The starting design was an 85-residue minibinder of three helices, set against the ribonuclease VapC from Deinococcus. Every structure and outcome described here was computed, so what is said of binding is prediction rather than measurement.

Target sequence: MLTVFDTSAIVAALTRNHPRFLWADEQVTAADQPALCAHSLAESYAVMTGHPQLRYPPAQVREVLERLSQTWTVLPLTPADYLDAATRCRDLGLQGGAIYDTLIAQAALRASAQGLVTLNAKHFRRLGPDVEVLVRSPEV

Starting binder: MTLKEKALAFAEKFLAEHFSEIERMAEEFEAKGGFGDPDMYAKEMALFAMYNIFASENGITDNEESEAVADYLEAAVDKYQEENR

Predicted complex (target, then binder):
Amino acid sequence: MLTVFDTSAIVAALTRNHPRFLWADEQVTAADQPALCAHSLAESYAVMTGHPQLRYPPAQVREVLERLSQTWTVLPLTPADYLDAATRCRDLGLQGGAIYDTLIAQAALRASAQGLVTLNAKHFRRLGPDVEVLVRSPEV
Amino acid sequence: MTLKEKALAFAEKFLAEHFSEIERMAEEFEAKGGFGDPDMYAKEMALFAMYNIFASENGITDNEESEAVADYLEAAVDKYQEENR
């Protein structure tokens, strides 16, 4: 049973001083088969090397992402997956960066994931009721 | 003052003093090839900074307290962003 983690949850689980580290790490530990969309490998690199409070060395991030890709299930993307994401965004009236969340959500749906773990629940819940029922986030 | 009251008071002051600069940093990060929404990065940057400052100053080492503080501070950022949209 796959549990898909979006980029926000992945970065939190990899960063011990992240405010949500404990919650994210608990989600990873509880997951039977932790998974990520291939897009999140690129996005995690961008966040971990570029975020002002992180700024990890590129070599360290590359190594961490390699280990992650070897231990988690990585959900691949095809050109059709990108066009399908654009179609969903179009139908919902969503623009810009919403497509990246949509790529992740649709990969989770295609893989029949039991959950989609994210720190940005609102960004995923707006993608439709099929995505909304999968979303897991910290309670506030 | 309860922990919740301390966290919310800290967040209100911190955001009033620093959030504009954090927004600039988030916009700059996104412009340099970030994949996300500048508001999302601004929220993450603010929460990251506030959590580590507050936890250090108040000696927060207990896991339950740490999670509660993160909840309080995140709610404060959400409220601030909504009121200043």
């Amino acid at each position: 049973m796959l549990t898909v983690f979006d980029t926000s949850a992945i970065v939190a689980a990899l960063t011990r001083n992240h405010p949500r580290f404990l919650w994210a790490d608990e989600q990873v530990t509880a997951a039977d088969q932790p998974a990520l969309c291939a897009h999140s490998l690129a996005e995690s690199y961008a966040v971990m090397t570029g975020h002002p409070q992180l700024r990890y060395p590129p070599a360290q991030v590359r190594e961490v992402l390699e280990r992650l890709s070897q231990t988690w299930t990585v959900l691949p993307l095809t050109p059709a997956d990108y066009l399908d994401a654009a179609t969903r965004c179009r139908d919902l009236g969503l623009q810009g960066g919403a497509i990246y969340d949509t790529l992740i959500a649709q990969a989770a749906l295609r893989a029949s994931a039991q959950g989609l773990v994210t720190l940005n629940a609102k960004h995923f819940r707006r993608l439709g009721p099929d995505v909304e029922v999968l979303v897991r986030s910290p309670e506030v | 003052m309860t922990l919740k009251e301390k966290a919310l008071a800290f967040a209100e002051k911190f955001l009033a003093e620093h959030f504009s600069e954090i927004e600039r940093m988030a916009e700059e990060f996104e412009a340099k090839g970030g994949f996300g929404d500048p508001d999302m990065y601004a929220k993450e940057m603010a929460l990251f900074a506030m959590y580590n400052i507050f936890a250090s100053e108040n000696g927060i080492t207990d896991n339950e307290e740490s999670e509660a503080v993160a909840d309080y501070l995140e709610a404060a950022v959400d409220k601030y962003q909504e009121e200043n949209r």

The binder's second helix crossed two target loops, with F48 lying between the stretch around P19 and the one around Q53. Its first helix leaned on target G50 to P52, and the loop that followed reached target Y100 and H123. Its third helix ran past target L22, with binder D71 and E74 forming salt bridges to target R20.

The first trial, E67→V in the third helix, came out behind the starting design in the prediction. The glutamate had rested on target L22, close to the like charge of target E26. Valine removed that charge, yet the variant could not be placed reliably on the target. A short, β-branched side chain may have offered too little reach and suited the helix poorly.

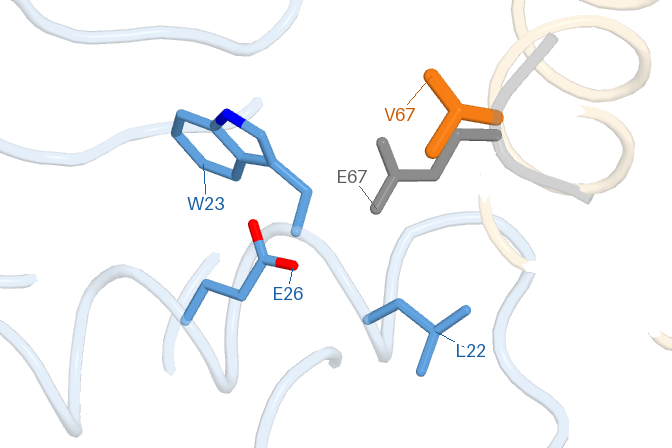
E67→V beside target L22, W23 and E26, with the old side chain in gray, the new one in orange and target residues in blue. These views use one predicted model apiece and draw its polar contacts as dashes; the text follows the consensus of the predictions, so the two can differ.

With Y41→W in the second helix, the design came out far ahead in the prediction and became the current lead. Tyrosine had only grazed target E43 and V47, whereas tryptophan lay against V47 and H51. Binder F35 also gained contact with target V47, and binder E44 now met target H51 and hydrogen-bonded to it. The larger ring probably filled space that tyrosine left open, helping its neighbours settle.

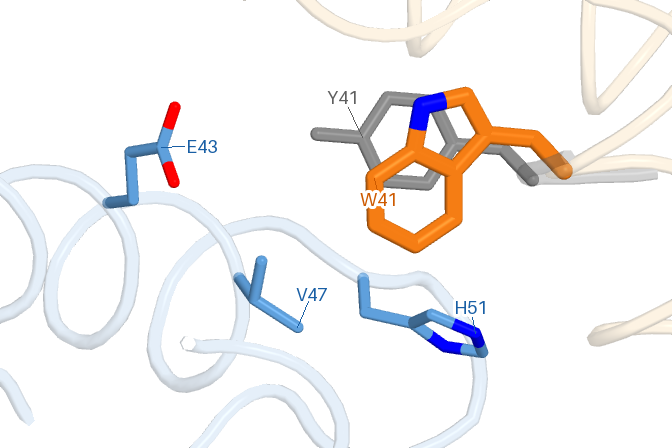
Y41→W with target E43, V47 and H51.

At the same position, W41→M fell far behind the current lead in the prediction. No dependable binding arrangement emerged once the ring against target V47 and H51 was gone. Methionine is also hydrophobic, so the site appeared to favor a broad, rigid face over nonpolar character alone.

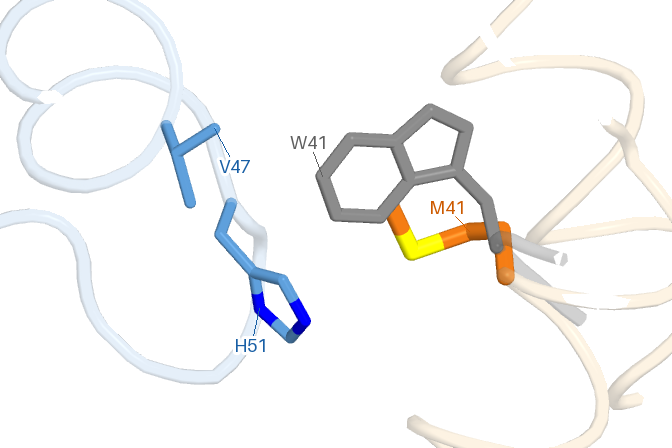
W41→M with target V47 and H51.

The prediction put N52→L, in the second helix, far behind. Asparagine had hydrogen-bonded to the backbone of target N17, and with leucine the binder's placement became uncertain. Leucine is similar in size but its side chain cannot form that bond, which suggested that this polar contact helped locate the helix.

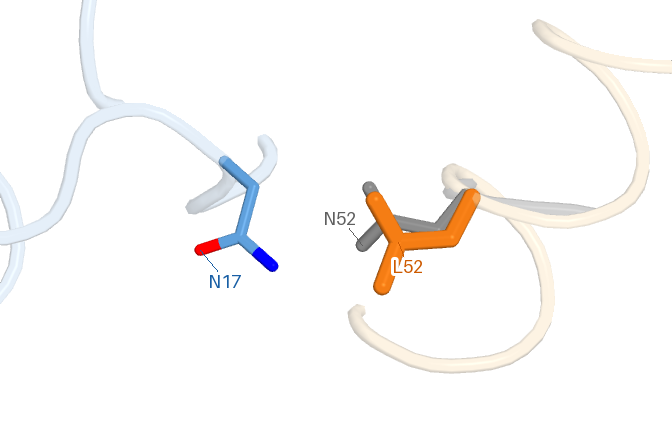
N52→L near target N17, with the variant laid onto the earlier design's pose.

N63→V, in the third helix, came out behind in the prediction. Asparagine had sat against target L22; valine scarcely reached it, and binder E67 lost its own contact with that leucine. Shape seemed to matter more here than offering a hydrophobic partner.

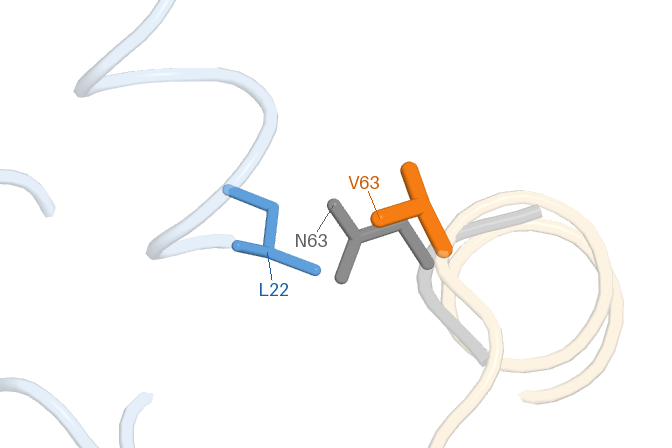
N63→V beside target L22.

Farther along that helix, D71→V left the design far behind in the prediction. The salt bridge to target R20 gave way to a glancing contact, and binder D37 lost a hydrogen bond to target H123. Loss of the charge pair was the likeliest cause, since valine has no way to balance an arginine's positive charge.

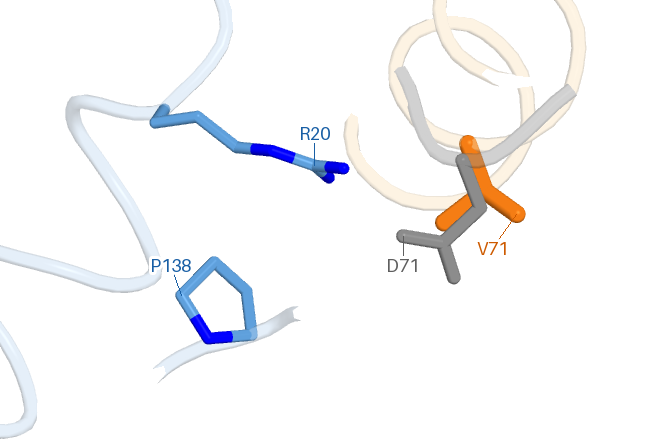
D71→V with target R20 and P138.

The next trial combined F48→D with D71→E and came out far behind in the prediction. The phenylalanine had nestled among target T15, N17, H18, P19, Q53 and L54, while the aspartate had paired with target R20. The variant yielded no trustworthy complex. Replacing a well-enclosed ring with a small acid looked more disruptive than lengthening an existing acid, but neither mutation was tested alone.

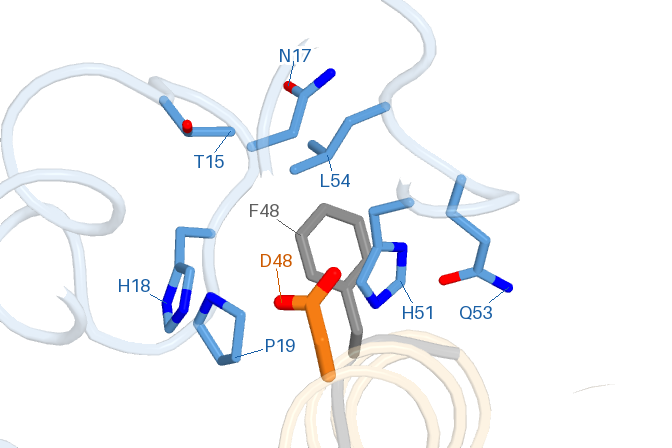
F48→D among target T15, N17, H18, P19, Q53 and L54.

E67→M moved ahead in the prediction and was carried forward. Methionine kept the glutamate's contact with target L22 and extended across W23 and E26, without the repulsion between acids. Valine had also removed the charge, though in the starting design, and had fared worse. Together the trials suggested that the position wanted an uncharged side chain with length and flexibility.

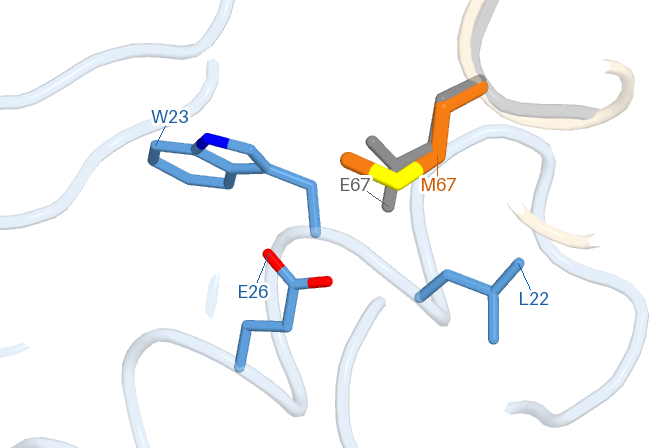
E67→M with target L22, W23 and E26.

Together, F35→R in the binder's loop and A49→L in its second helix landed far behind in the prediction. Phenylalanine had lain against target E43, V47 and Y100, and alanine had just brushed target Q53. The new complex was too uncertain to interpret. Arginine may have suited its patch poorly, or leucine may have crowded its surroundings.

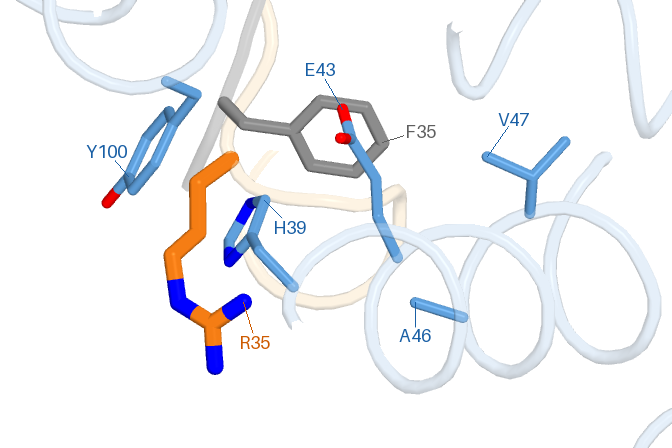
F35→R among target H39, E43, A46, V47 and Y100.

Pairing F29→L in the first helix with E44→R in the second put the design far behind in the prediction. Binder F29 had covered target V47, G50 and H51, while binder E44 had hydrogen-bonded to target H18 and H51. The variant found no convincing fit. Both mutations plausibly disturbed the surroundings of target H51, one by removing a ring and the other by reversing a charge, but their shares could not be separated.

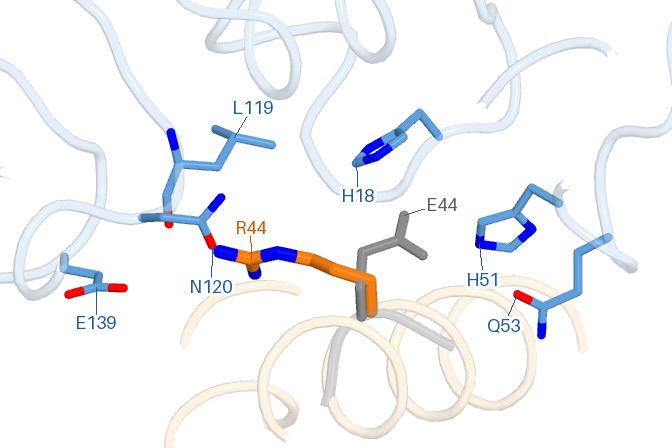
E44→R near target H18, H51 and Q53, with the variant superimposed on the earlier design's pose.

L47→P came out far behind in the prediction. Leucine had rested on target P19, and the proline variant had no well-defined position on the target. Proline lacks the backbone amide hydrogen that a helix needs, so the damage probably spread beyond that contact to the second helix itself.

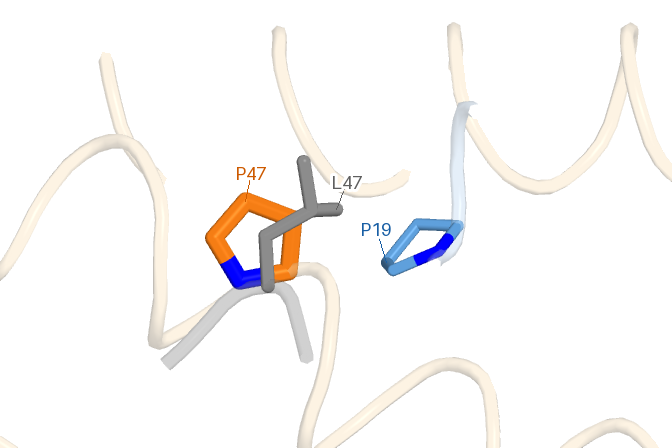
L47→P beside target P19, with the variant laid onto the earlier design's pose.

F35→E drew about level with the current lead in the prediction and was not kept. Like phenylalanine, glutamate lay against target E43 and Y100. It gave up target V47 and brought a like charge near E43, but gained packing and a hydrogen bond with target H39. These effects may have cancelled, and an aromatic ring did not appear essential here.

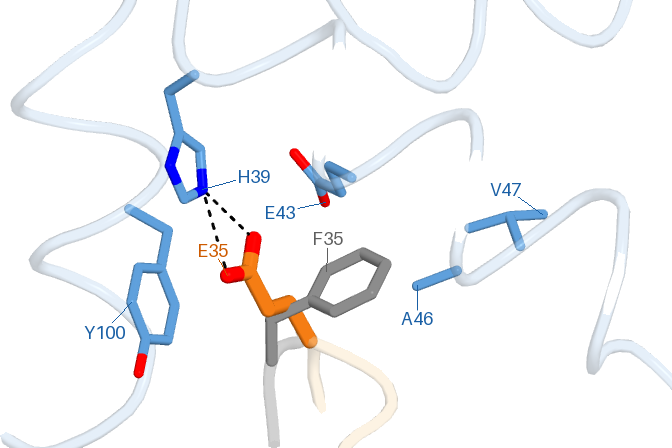
F35→E with target H39, E43, V47 and Y100.

A trial of A70→I with D71→T, neighbours in the third helix, finished far behind in the prediction. Isoleucine retained alanine's contacts with target P19 and R20, but threonine lost the salt bridge to R20. Binder F48 also parted from target T15, and binder M67 from target E26. The result echoed D71→V, although added bulk at position 70 could have contributed.

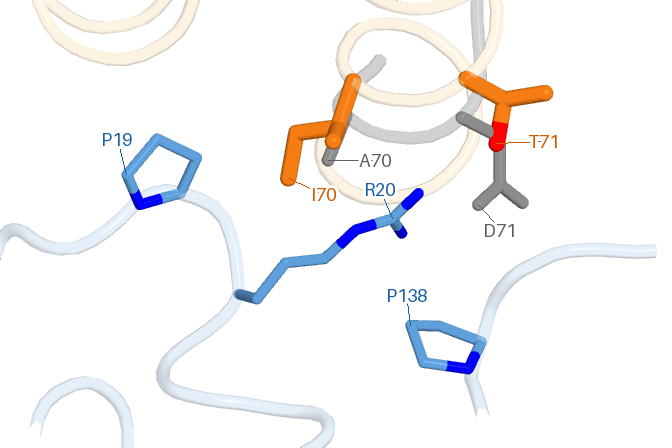
A70→I and D71→T with target P19, R20 and P138.

G33→V in the first helix and Y51→W in the second came out ahead in the prediction, and both entered the current lead. Tyrosine had met only target P19, whereas tryptophan spread over N17, H18 and P19. Valine lightly touched target A46, where glycine had made no lasting contact. Binder F29 gained target P52 and binder F35 gained target A46, while binder W41 lost target V47 and binder E44 lost its hydrogen bond to target H18. The broader ring offered a plausible explanation, but the credit belonged to the pair.

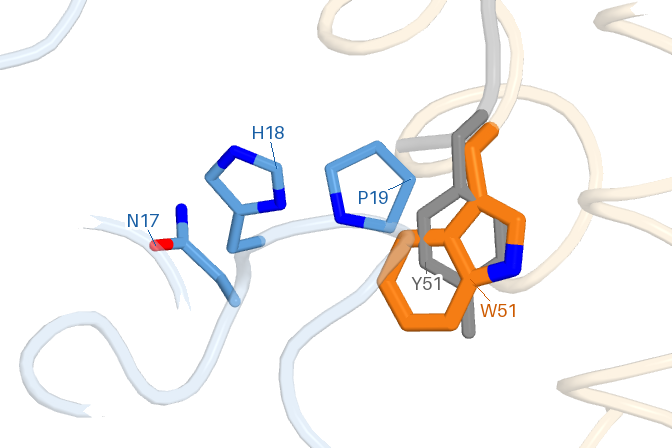
Y51→W against target N17, H18 and P19.

The prediction was about even for G34→E in the loop with E74→N in the third helix, and neither was retained. Position 34 only skimmed target G97 and Y100, before and after. Asparagine at 74 surrendered the salt bridge to target R20 and most contact with target E139, but also removed a like charge near E139. That relief may have offset the loss.

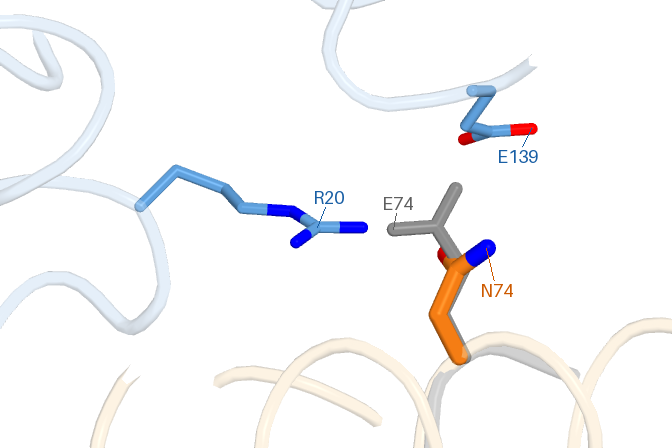
E74→N with target R20 and E139.

A70→L slipped behind in the prediction. Leucine still met target P19 and R20, as alanine had, but binder F48 lost target T15 and binder W51 lost target N17 and H18. Binder E44 regained its hydrogen bond to target H18, evidently without making up the difference. The larger side chain probably nudged the target loop away from the aromatic rings, consistent with the loss of T15 contact in the isoleucine variant.

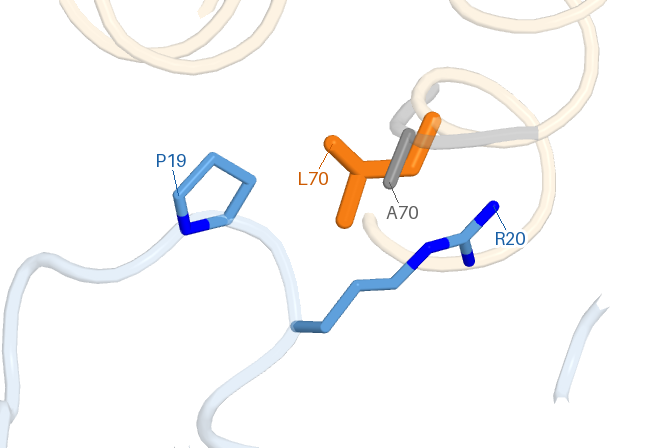
A70→L beside target P19 and R20.

In the binder's loop, D37→A came out roughly level in the prediction, leaving the current lead unchanged. The hydrogen bond to target H123 dwindled to a faint contact. That bond apparently added little, perhaps because water could satisfy the same groups.

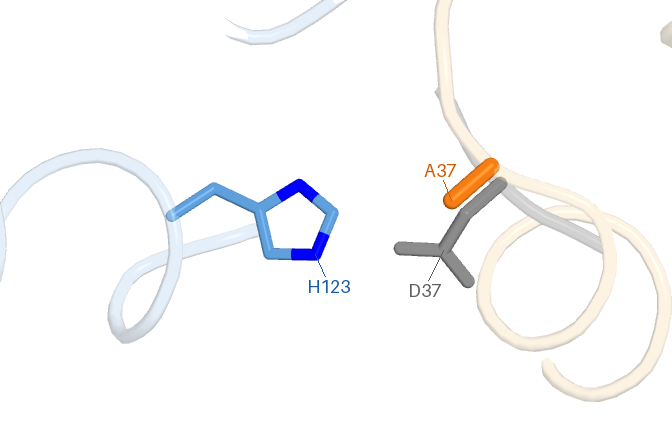
D37→A beside target H123.

K43→H with E44→D, both in the second helix, came out neither ahead nor behind in the prediction and was set aside. Histidine lost the lysine's salt bridge to target E139 and found no regular partner. Aspartate kept the hydrogen bond to target H51 without the glutamate's packing. The salt bridge thus seemed dispensable, and the shorter acid adequate, at least in combination.

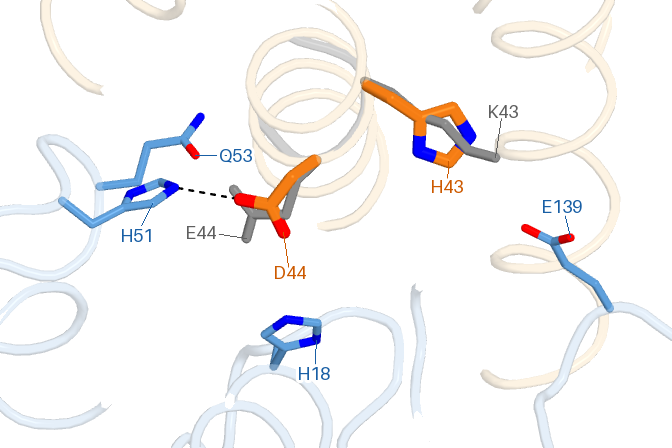
K43→H and E44→D with target H18, H51, Q53 and E139.

The best design overall carried G33→V, Y41→W, Y51→W and E67→M. It came out far ahead of the start in the prediction, with a confidently modelled interface.

Final binder: MTLKEKALAFAEKFLAEHFSEIERMAEEFEAKVGFGDPDMWAKEMALFAMWNIFASENGITDNEESMAVADYLEAAVDKYQEENR

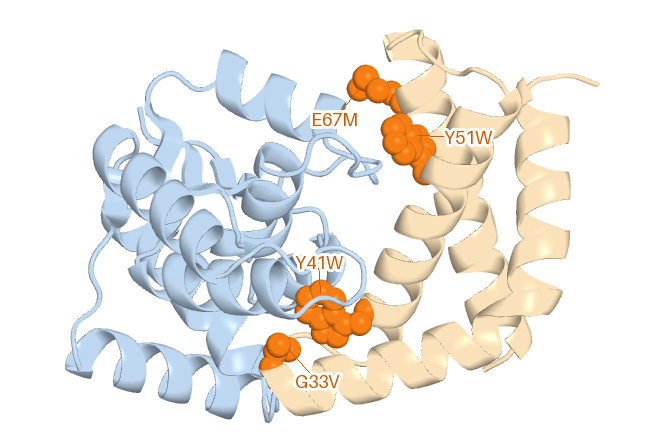
The final complex, with the target in pale blue, the binder in pale orange and the side chains that differ from the start as orange spheres.

Against this target, the predictions favored broad aromatic faces on the loops around P19 and H51. Tryptophan at binder position 41 had the clearest support. Binder F48, F29 and W51 also covered these loops, though they were tested only in paired mutations, W51 alongside V33. A long, uncharged methionine at position 67 suited target L22, W23 and E26. Among polar contacts, the predictions favored keeping binder N52 on the backbone of target N17, binder D71 paired with target R20, and probably an acid at position 44 facing target H51. Binder positions 34, 35, 37, 43 and 74 each tolerated a substitution. The changes to avoid were valine at 63 or 67, loss of the polar partner at 52 or 71, extra bulk in place of A70, and proline within the second helix.